Researcher: How can a small helical binder cover a surface that mixes exposed hydrophobic side chains with acidic groups and open backbone? That is the problem at this site on ribosome maturation factor RimM from Tropheryma whipplei.

The target sequence is MLLRVGVLLRPYGLHGGLFVSVTTDLPDVRFAVSATLFCSRQLTDASDTCSVLTVRALQKKVGAVTARNRWVIFFEEVRDRTLASTLSGSLLLAEPIEDSRDSELWYDSHLVGMKVTLECRKELGRVVGVEHLPMQDLLVVETKAGSVLLPFVKSIVTSVSDGEIIVNPPGGMFVSQVDSAS

The starting 66-residue minibinder is NRERELEQVAVAFISALQLMREGRATRAEMRRAFRYVAQVMRKFGMSHRDLAALLRRYGRKYFPRQ

A model of the two together, with the target as the first chain:
Amino acid sequence: MLLRVGVLLRPYGLHGGLFVSVTTDLPDVRFAVSATLFCSRQLTDASDTCSVLTVRALQKKVGAVTARNRWVIFFEEVRDRTLASTLSGSLLLAEPIEDSRDSELWYDSHLVGMKVTLECRKELGRVVGVEHLPMQDLLVVETKAGSVLLPFVKSIVTSVSDGEIIVNPPGGMFVSQVDSAS
Amino acid sequence: NRERELEQVAVAFISALQLMREGRATRAEMRRAFRYVAQVMRKFGMSHRDLAALLRRYGRKYFPRQ
């Protein structure tokens, strides 16, 4: 899986520099000298379809007329303006930095197969999977009417115990998901 | 255009999911977010598996774990 960490803008200078819009909250890691990045015209998870670029330098430009183009990036593979021009508008992509595995192991190994029950004691269904998103985990719950997504958060999940998850979702949350398929 | 509309709904829904994780979303906001994404899923004939893939793609783009 590949993450968007920046967007290459117009060329800077004659020696391969490009203005870059930084879209990661860890630019010091992502754009460190010698870091490798994937470059592609569009968002993709297929890293073997991407060019690979190696960061040579990242420079801040002070006094810009517009604040949005304050950083210039240089790559080992891009040494002249002609080649830099071909990359304008491309996305910079990188692999995820590894998360803590302890909480994910607990969720994955213990959640699939659990019964999901509303606080009124009506059985909703069973967990058949977990979707791990960068910002939040979602339970995939198979119900009689179809699969639904359930945010695994304390404002919705009130109890997790031996084989059972008790939930209190806002009214209409699951009905809207099931009805969207018809 | 379809790709632009899917990106817009994904970013909006991911933002709502982040507020839910942080405990900052009201129950009305949660309901509204799921209603919105369900409307888009119906419009484009998307399964929940399609939605999860979309959210994973744009979640990595705009909200990297770091």

Modeller: All structures and binding effects here are computed, and none is measured. Each mutant is compared with the reference, the best design so far.

Researcher: What does Arg31→Glu do in the binder's helix 2?

Modeller: Predicted affinity holds steady, so the reference stays. Arg31 grazes the target's Pro170 and Gly171, while glutamate rests against Gly171. The binder shifts, trading some contacts for others.

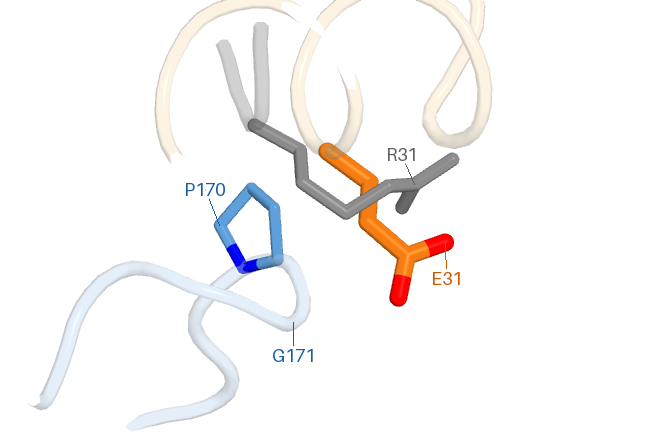
Arg31→Glu, with the old side chain gray, the new one orange, and target residues Pro170 and Gly171 blue. Here and below, any dashes link polar atoms that lie close in one sampled model; the text goes by what most predictions agree on, which may be fewer bonds.

Researcher: And Leu17→Thr, in helix 1?

Modeller: Predicted affinity falls. Leucine lies against the target's Met135 and Gln136, and the mutant cannot be placed reliably. Threonine is shorter, more polar and less suited to a helix, any of which could contribute.

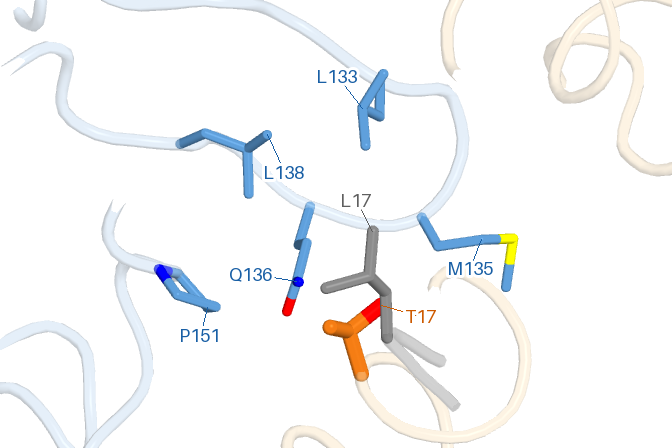
Leu17→Thr, with target residues including Met135 and Gln136.

Researcher: What about Arg31→Pro?

Modeller: It lowers predicted affinity. Arginine's light touch on the target gives way to an uncertain binding arrangement. Since glutamate is tolerated here, the likely cause is proline disrupting helix 2.

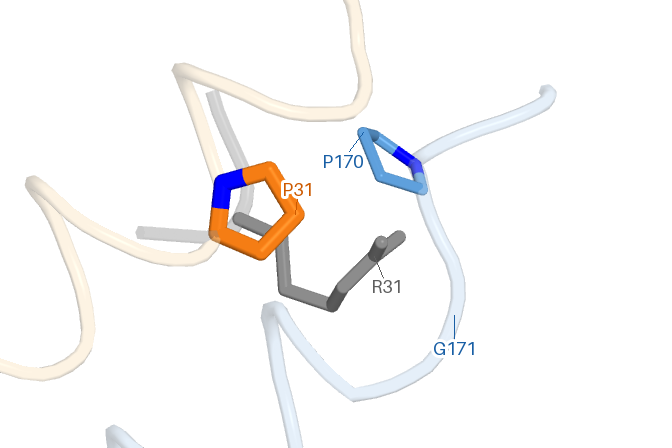
Arg31→Pro overlaid on the reference pose, with target Pro170 and Gly171.

Researcher: Further along helix 2, how does Ala38→Arg fare?

Modeller: Predicted affinity is about the same, and the change is not kept. Alanine touches target Ser176, whereas arginine, in a shifted pose, hydrogen-bonds to the backbone of target Gly172, apparently an even exchange.

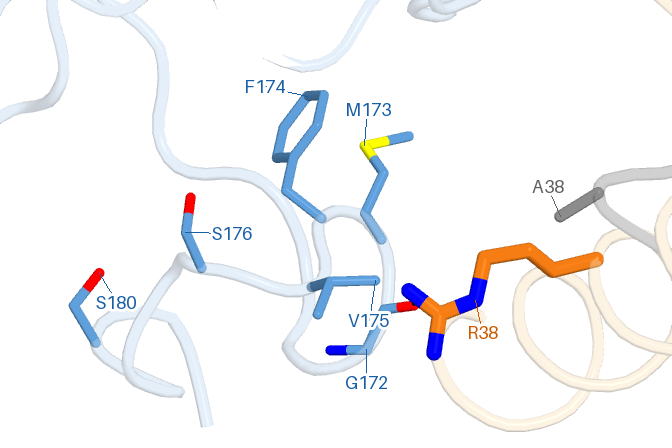
Ala38→Arg, with target residues including Gly172 and Ser176.

Researcher: Does Arg57→Tyr in helix 3 matter?

Modeller: It leaves predicted affinity level, so the reference stands. Neither side chain keeps a contact with the target, although the binder moves and its His48 loses a hydrogen bond to the backbone of target Ser147.

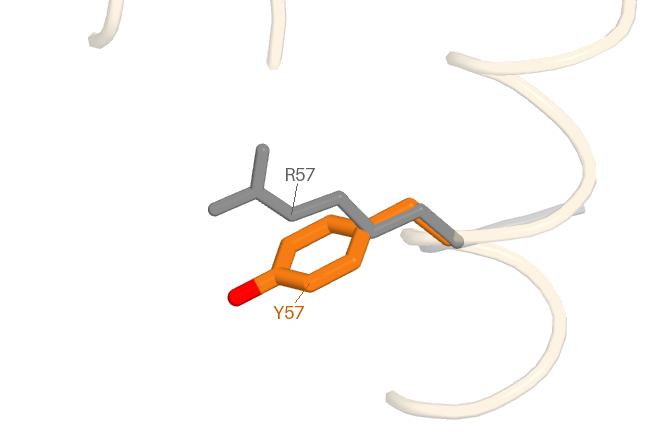
Arg57→Tyr, with the old binder overlaid on the new pose and no target residue close enough to draw.

Researcher: And Arg65→Lys, in the binder's tail?

Modeller: Predicted affinity hardly moves, and arginine stays. Its salt bridge to target Asp99 disappears and lysine finds no lasting partner, suggesting that the bridge contributes little.

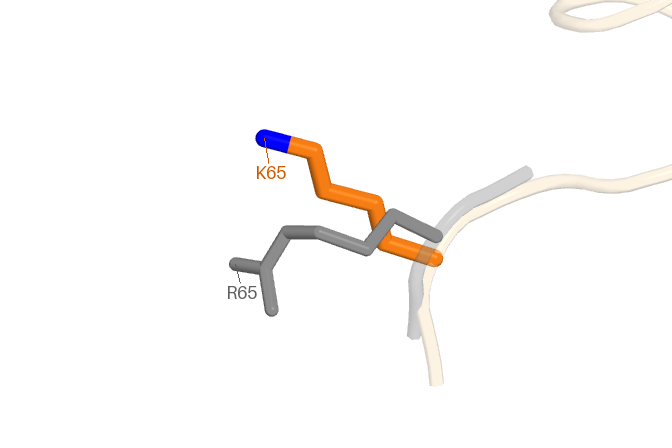
Arg65→Lys, with the old binder overlaid on the new pose and no target residue within drawing range.

Researcher: What happens with Arg35→Glu in helix 2 plus Ala52→Leu in helix 3?

Modeller: Predicted affinity rises, and this mutant becomes the reference. Position 35 only brushes target Ser176 either way. Leu52 keeps alanine's contact with target Glu131 and also reaches Leu149, while binder Arg21 moves its hydrogen bond from the backbone of target Met135 to that of Pro134. Leucine meeting leucine plausibly buries more hydrophobic surface, but neither change is tested alone.

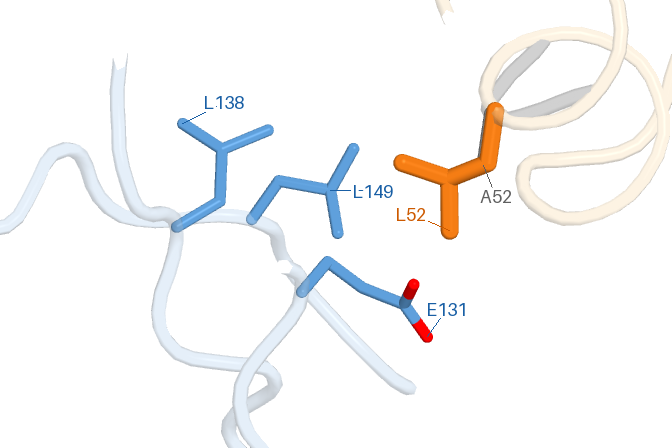
Ala52→Leu, with the old binder overlaid on the new pose, beside target Glu131, Leu138 and Leu149.

Researcher: What does Ala38→Phe do?

Modeller: It raises predicted affinity and is carried forward. The ring spans the target's Ser176 and Gln177, where alanine meets only Ser176. Binder Arg42 gains a hydrogen bond to the Ser176 backbone, and Arg21 regains its bond to target Met135. The benefit may come from wider coverage of this target helix, from those bonds, or both.

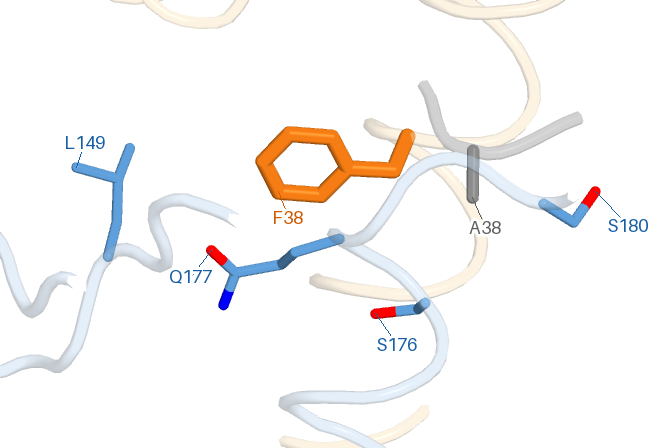
Ala38→Phe, with target residues including Ser176 and Gln177.

Researcher: How about Ile14→Gly, in helix 1?

Modeller: Predicted affinity rises, making this the reference. Isoleucine sits against target Met135, which glycine scarcely reaches. The contacts do not explain the gain, and glycine usually destabilizes a helix.

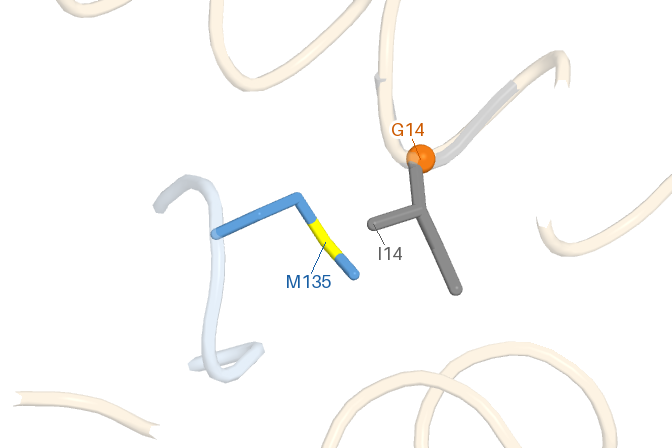
Ile14→Gly, with the old binder overlaid on the new pose, beside target Met135.

Researcher: What of Phe38→Arg together with Phe63→Arg in the tail?

Modeller: Predicted affinity falls sharply. Position 38 leaves the target's Ser176 and Gln177 for Val175 and a hydrogen bond to the Gly172 backbone, and binder Arg42 loses its bond to Ser176. Position 63 gives up its packing against target Met135. Losing aromatic cover is a plausible cause, though the two effects cannot be separated.

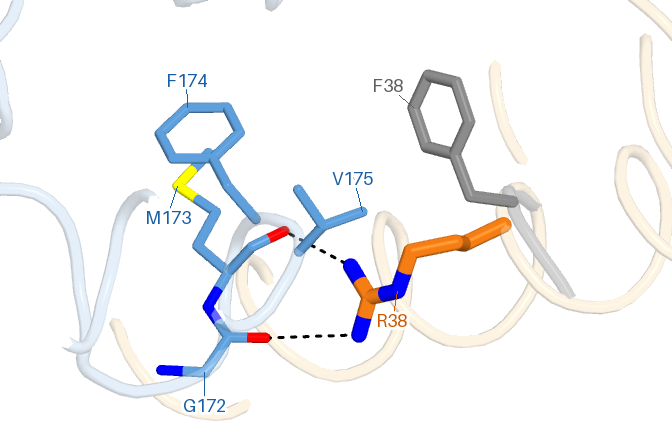
Phe38→Arg, with the old binder overlaid on the new pose, beside target Gly172 through Val175.

Researcher: And Leu52→His?

Modeller: There is a large fall in predicted affinity. Leucine contacts the target's Glu131, Leu133 and Leu149. Histidine adds a hydrogen bond to Glu131 but loses Leu149, and binder His48 lets go of target Ser147 and Gln177. A polar ring seems a poor match for this leucine-lined patch.

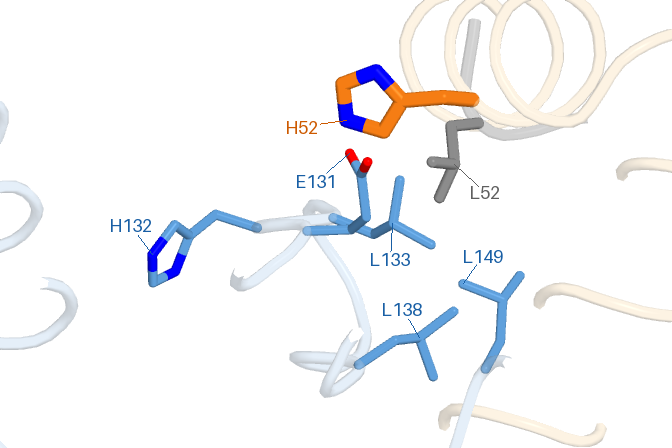
Leu52→His, with target residues including Glu131, Leu133 and Leu149.

Researcher: How does Phe34→Leu in helix 2 combine with Arg56→Tyr in helix 3?

Modeller: Predicted affinity falls steeply. Phe34 touches the target's Pro151, Met173 and Gln177, and leucine retains only Met173. Tyr56 preserves contacts with target His132 and Leu133, but replaces the Glu131 salt bridge with a hydrogen bond. The pose also shifts, and binder Arg21 loses target Met135. Reduced packing or the missing charge pair could be responsible.

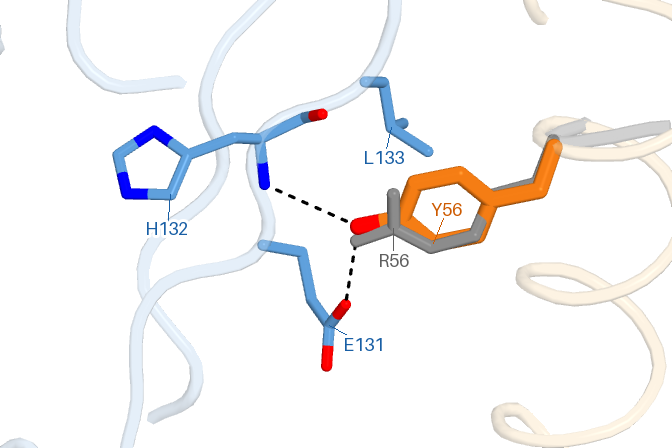
Arg56→Tyr, with the old binder overlaid on the new pose, beside target Glu131, His132 and Leu133.

Researcher: What about Phe38→Arg with His48→Ser in helix 3?

Modeller: Predicted affinity is essentially unchanged, so the reference stays. Arg38 only skims the target's Gly172 and Val175. Ser48 loses histidine's packing against target Leu149 and Gln177 but keeps the hydrogen bond to the Ser147 backbone. The binder settles differently, with new hydrogen bonds from its Arg21 and Arg27 that may compensate. Phe38 is evidently replaceable in some settings.

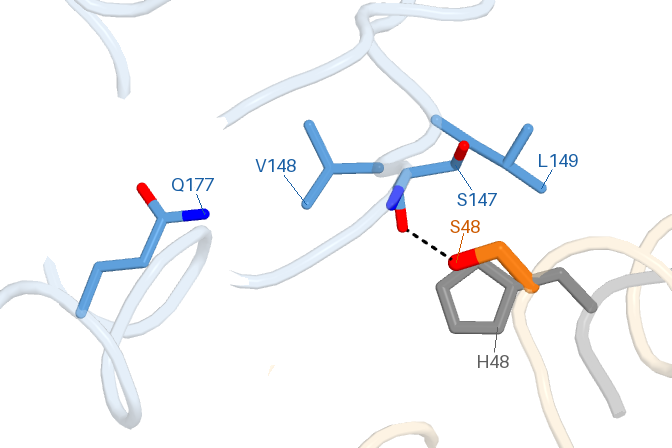
His48→Ser, with target Ser147, Val148, Leu149 and Gln177.

Researcher: What does Met20→Trp do in helix 1?

Modeller: Predicted affinity falls a long way. Methionine rests on target Pro151, while tryptophan instead reaches Val153 and Ile156 and hydrogen-bonds to Ser155. The binder shifts, and its Met30 loses target Ile156 and Pro170. The bulky ring probably displaces packing worth more than it adds.

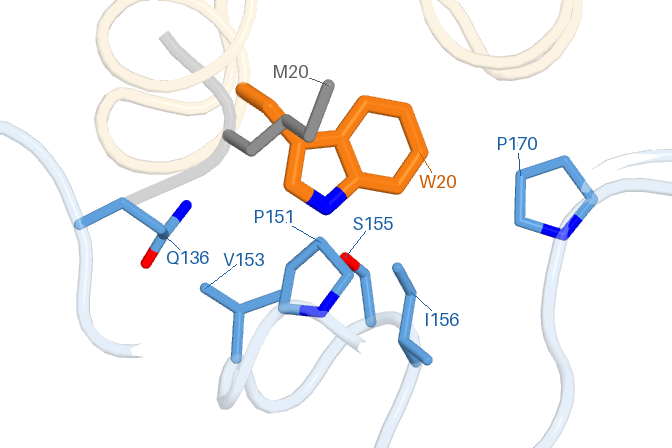
Met20→Trp, with target residues including Pro151, Val153, Ser155 and Ile156.

Researcher: And Arg21→Phe in helix 1, paired with Phe38→Thr?

Modeller: That pair lowers predicted affinity. Phe21 touches target Gln136 but cannot supply arginine's side-chain hydrogen bond to the Met135 backbone. Thr38 makes only faint contact with the target's Ser176 and Gln177, and binder Arg42 loses its bond there. Either change could account for the fall.

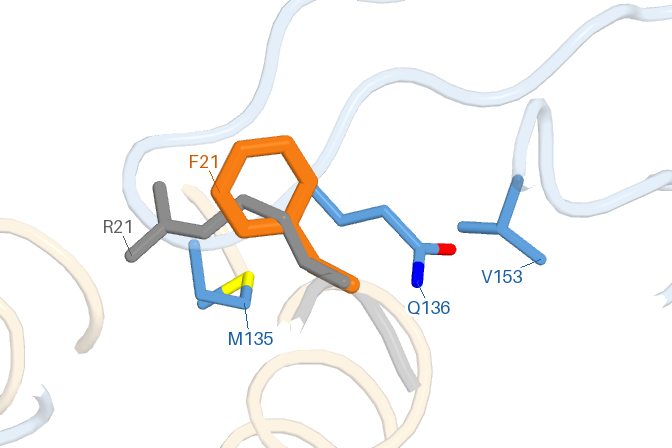
Arg21→Phe, with the old binder overlaid on the new pose, beside target Met135, Gln136 and Val153.

Researcher: How does Arg27→Glu fare, early in helix 2?

Modeller: Predicted affinity falls heavily. Both residues lie against target Pro170, but only arginine hydrogen-bonds to the backbone of Asn168 and Pro169. Glutamate cannot donate to carbonyl oxygens, which likely explains much of the loss. The binder's Arg31, Arg42 and His48 also lose contacts.

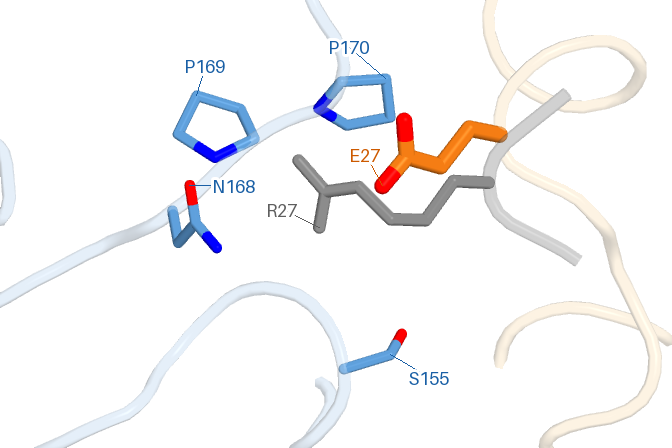
Arg27→Glu, with target Ser155, Asn168, Pro169 and Pro170.

Researcher: What happens with Phe34→Ile and Phe38→Tyr?

Modeller: The fall in predicted affinity is large. Ile34 keeps target Met173 and gains Pro170, but loses Pro151 and Gln177. Tyr38 leaves target Ser176 and Gln177 to lie against Met173 and bond to its backbone. Uncovering Pro151 and Gln177 may be costly, though neither change is isolated.

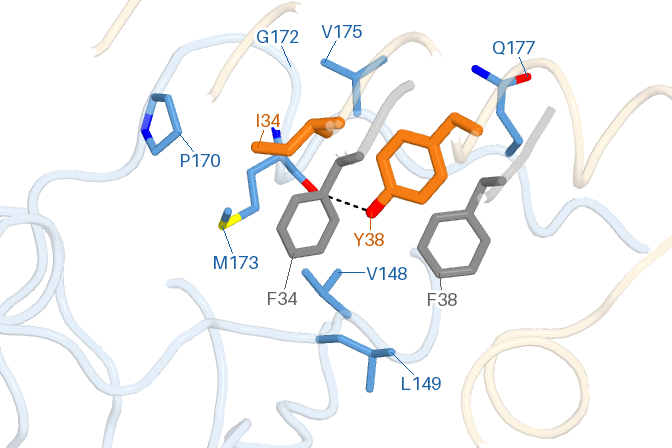
Phe34→Ile and Phe38→Tyr, with target residues including Pro170, Met173 and Gln177.

Researcher: Which design is best overall?

Modeller: The one carrying Ile14→Gly, Arg35→Glu, Ala38→Phe and Ala52→Leu. Its predicted affinity is far above that of the start, and its interface is modelled with confidence.

Its sequence is NRERELEQVAVAFGSALQLMREGRATRAEMRRAFEYVFQVMRKFGMSHRDLLALLRRYGRKYFPRQ

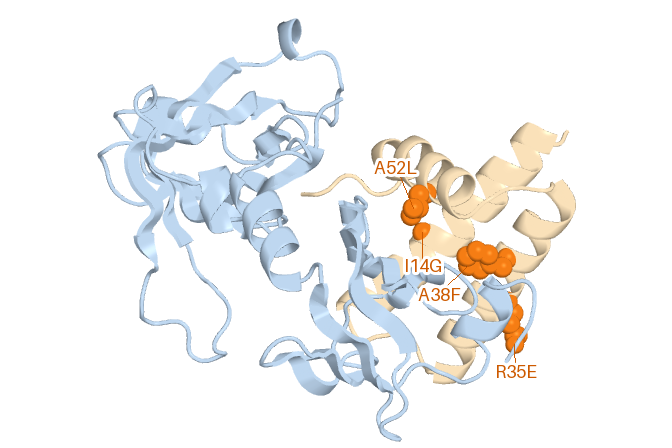
The final complex, with the target pale blue, the binder pale orange and side chains that differ from the start as orange spheres.

Researcher: So what does this target want from a binder?

Modeller: The predictions favor well-fitted hydrophobic packing, flanked by hydrogen-bond donors that reach the target's backbone. Single changes support binder Leu17 against target Met135 and Gln136, a flexible Met20 against Pro151, and a nonpolar Leu52 against Leu133 and Leu149. They also favor binder Arg27 as a donor to target Asn168 and Pro169, and phenylalanine over alanine at binder position 38. Glycine is preferred to isoleucine at 14, for unclear reasons.

Paired changes suggest, less firmly, keeping the binder's aromatic Phe34 and Phe63, its Arg21 for the target's Met135 backbone, and its Arg56 opposite target Glu131. Binder positions 31, 57 and 65 show some tolerance. The predictions argue against proline at 31, threonine at 17, tryptophan at 20, an acid at 27 and histidine at 52. At both 20 and 52, a new hydrogen bond does not appear to repay the contacts it displaces.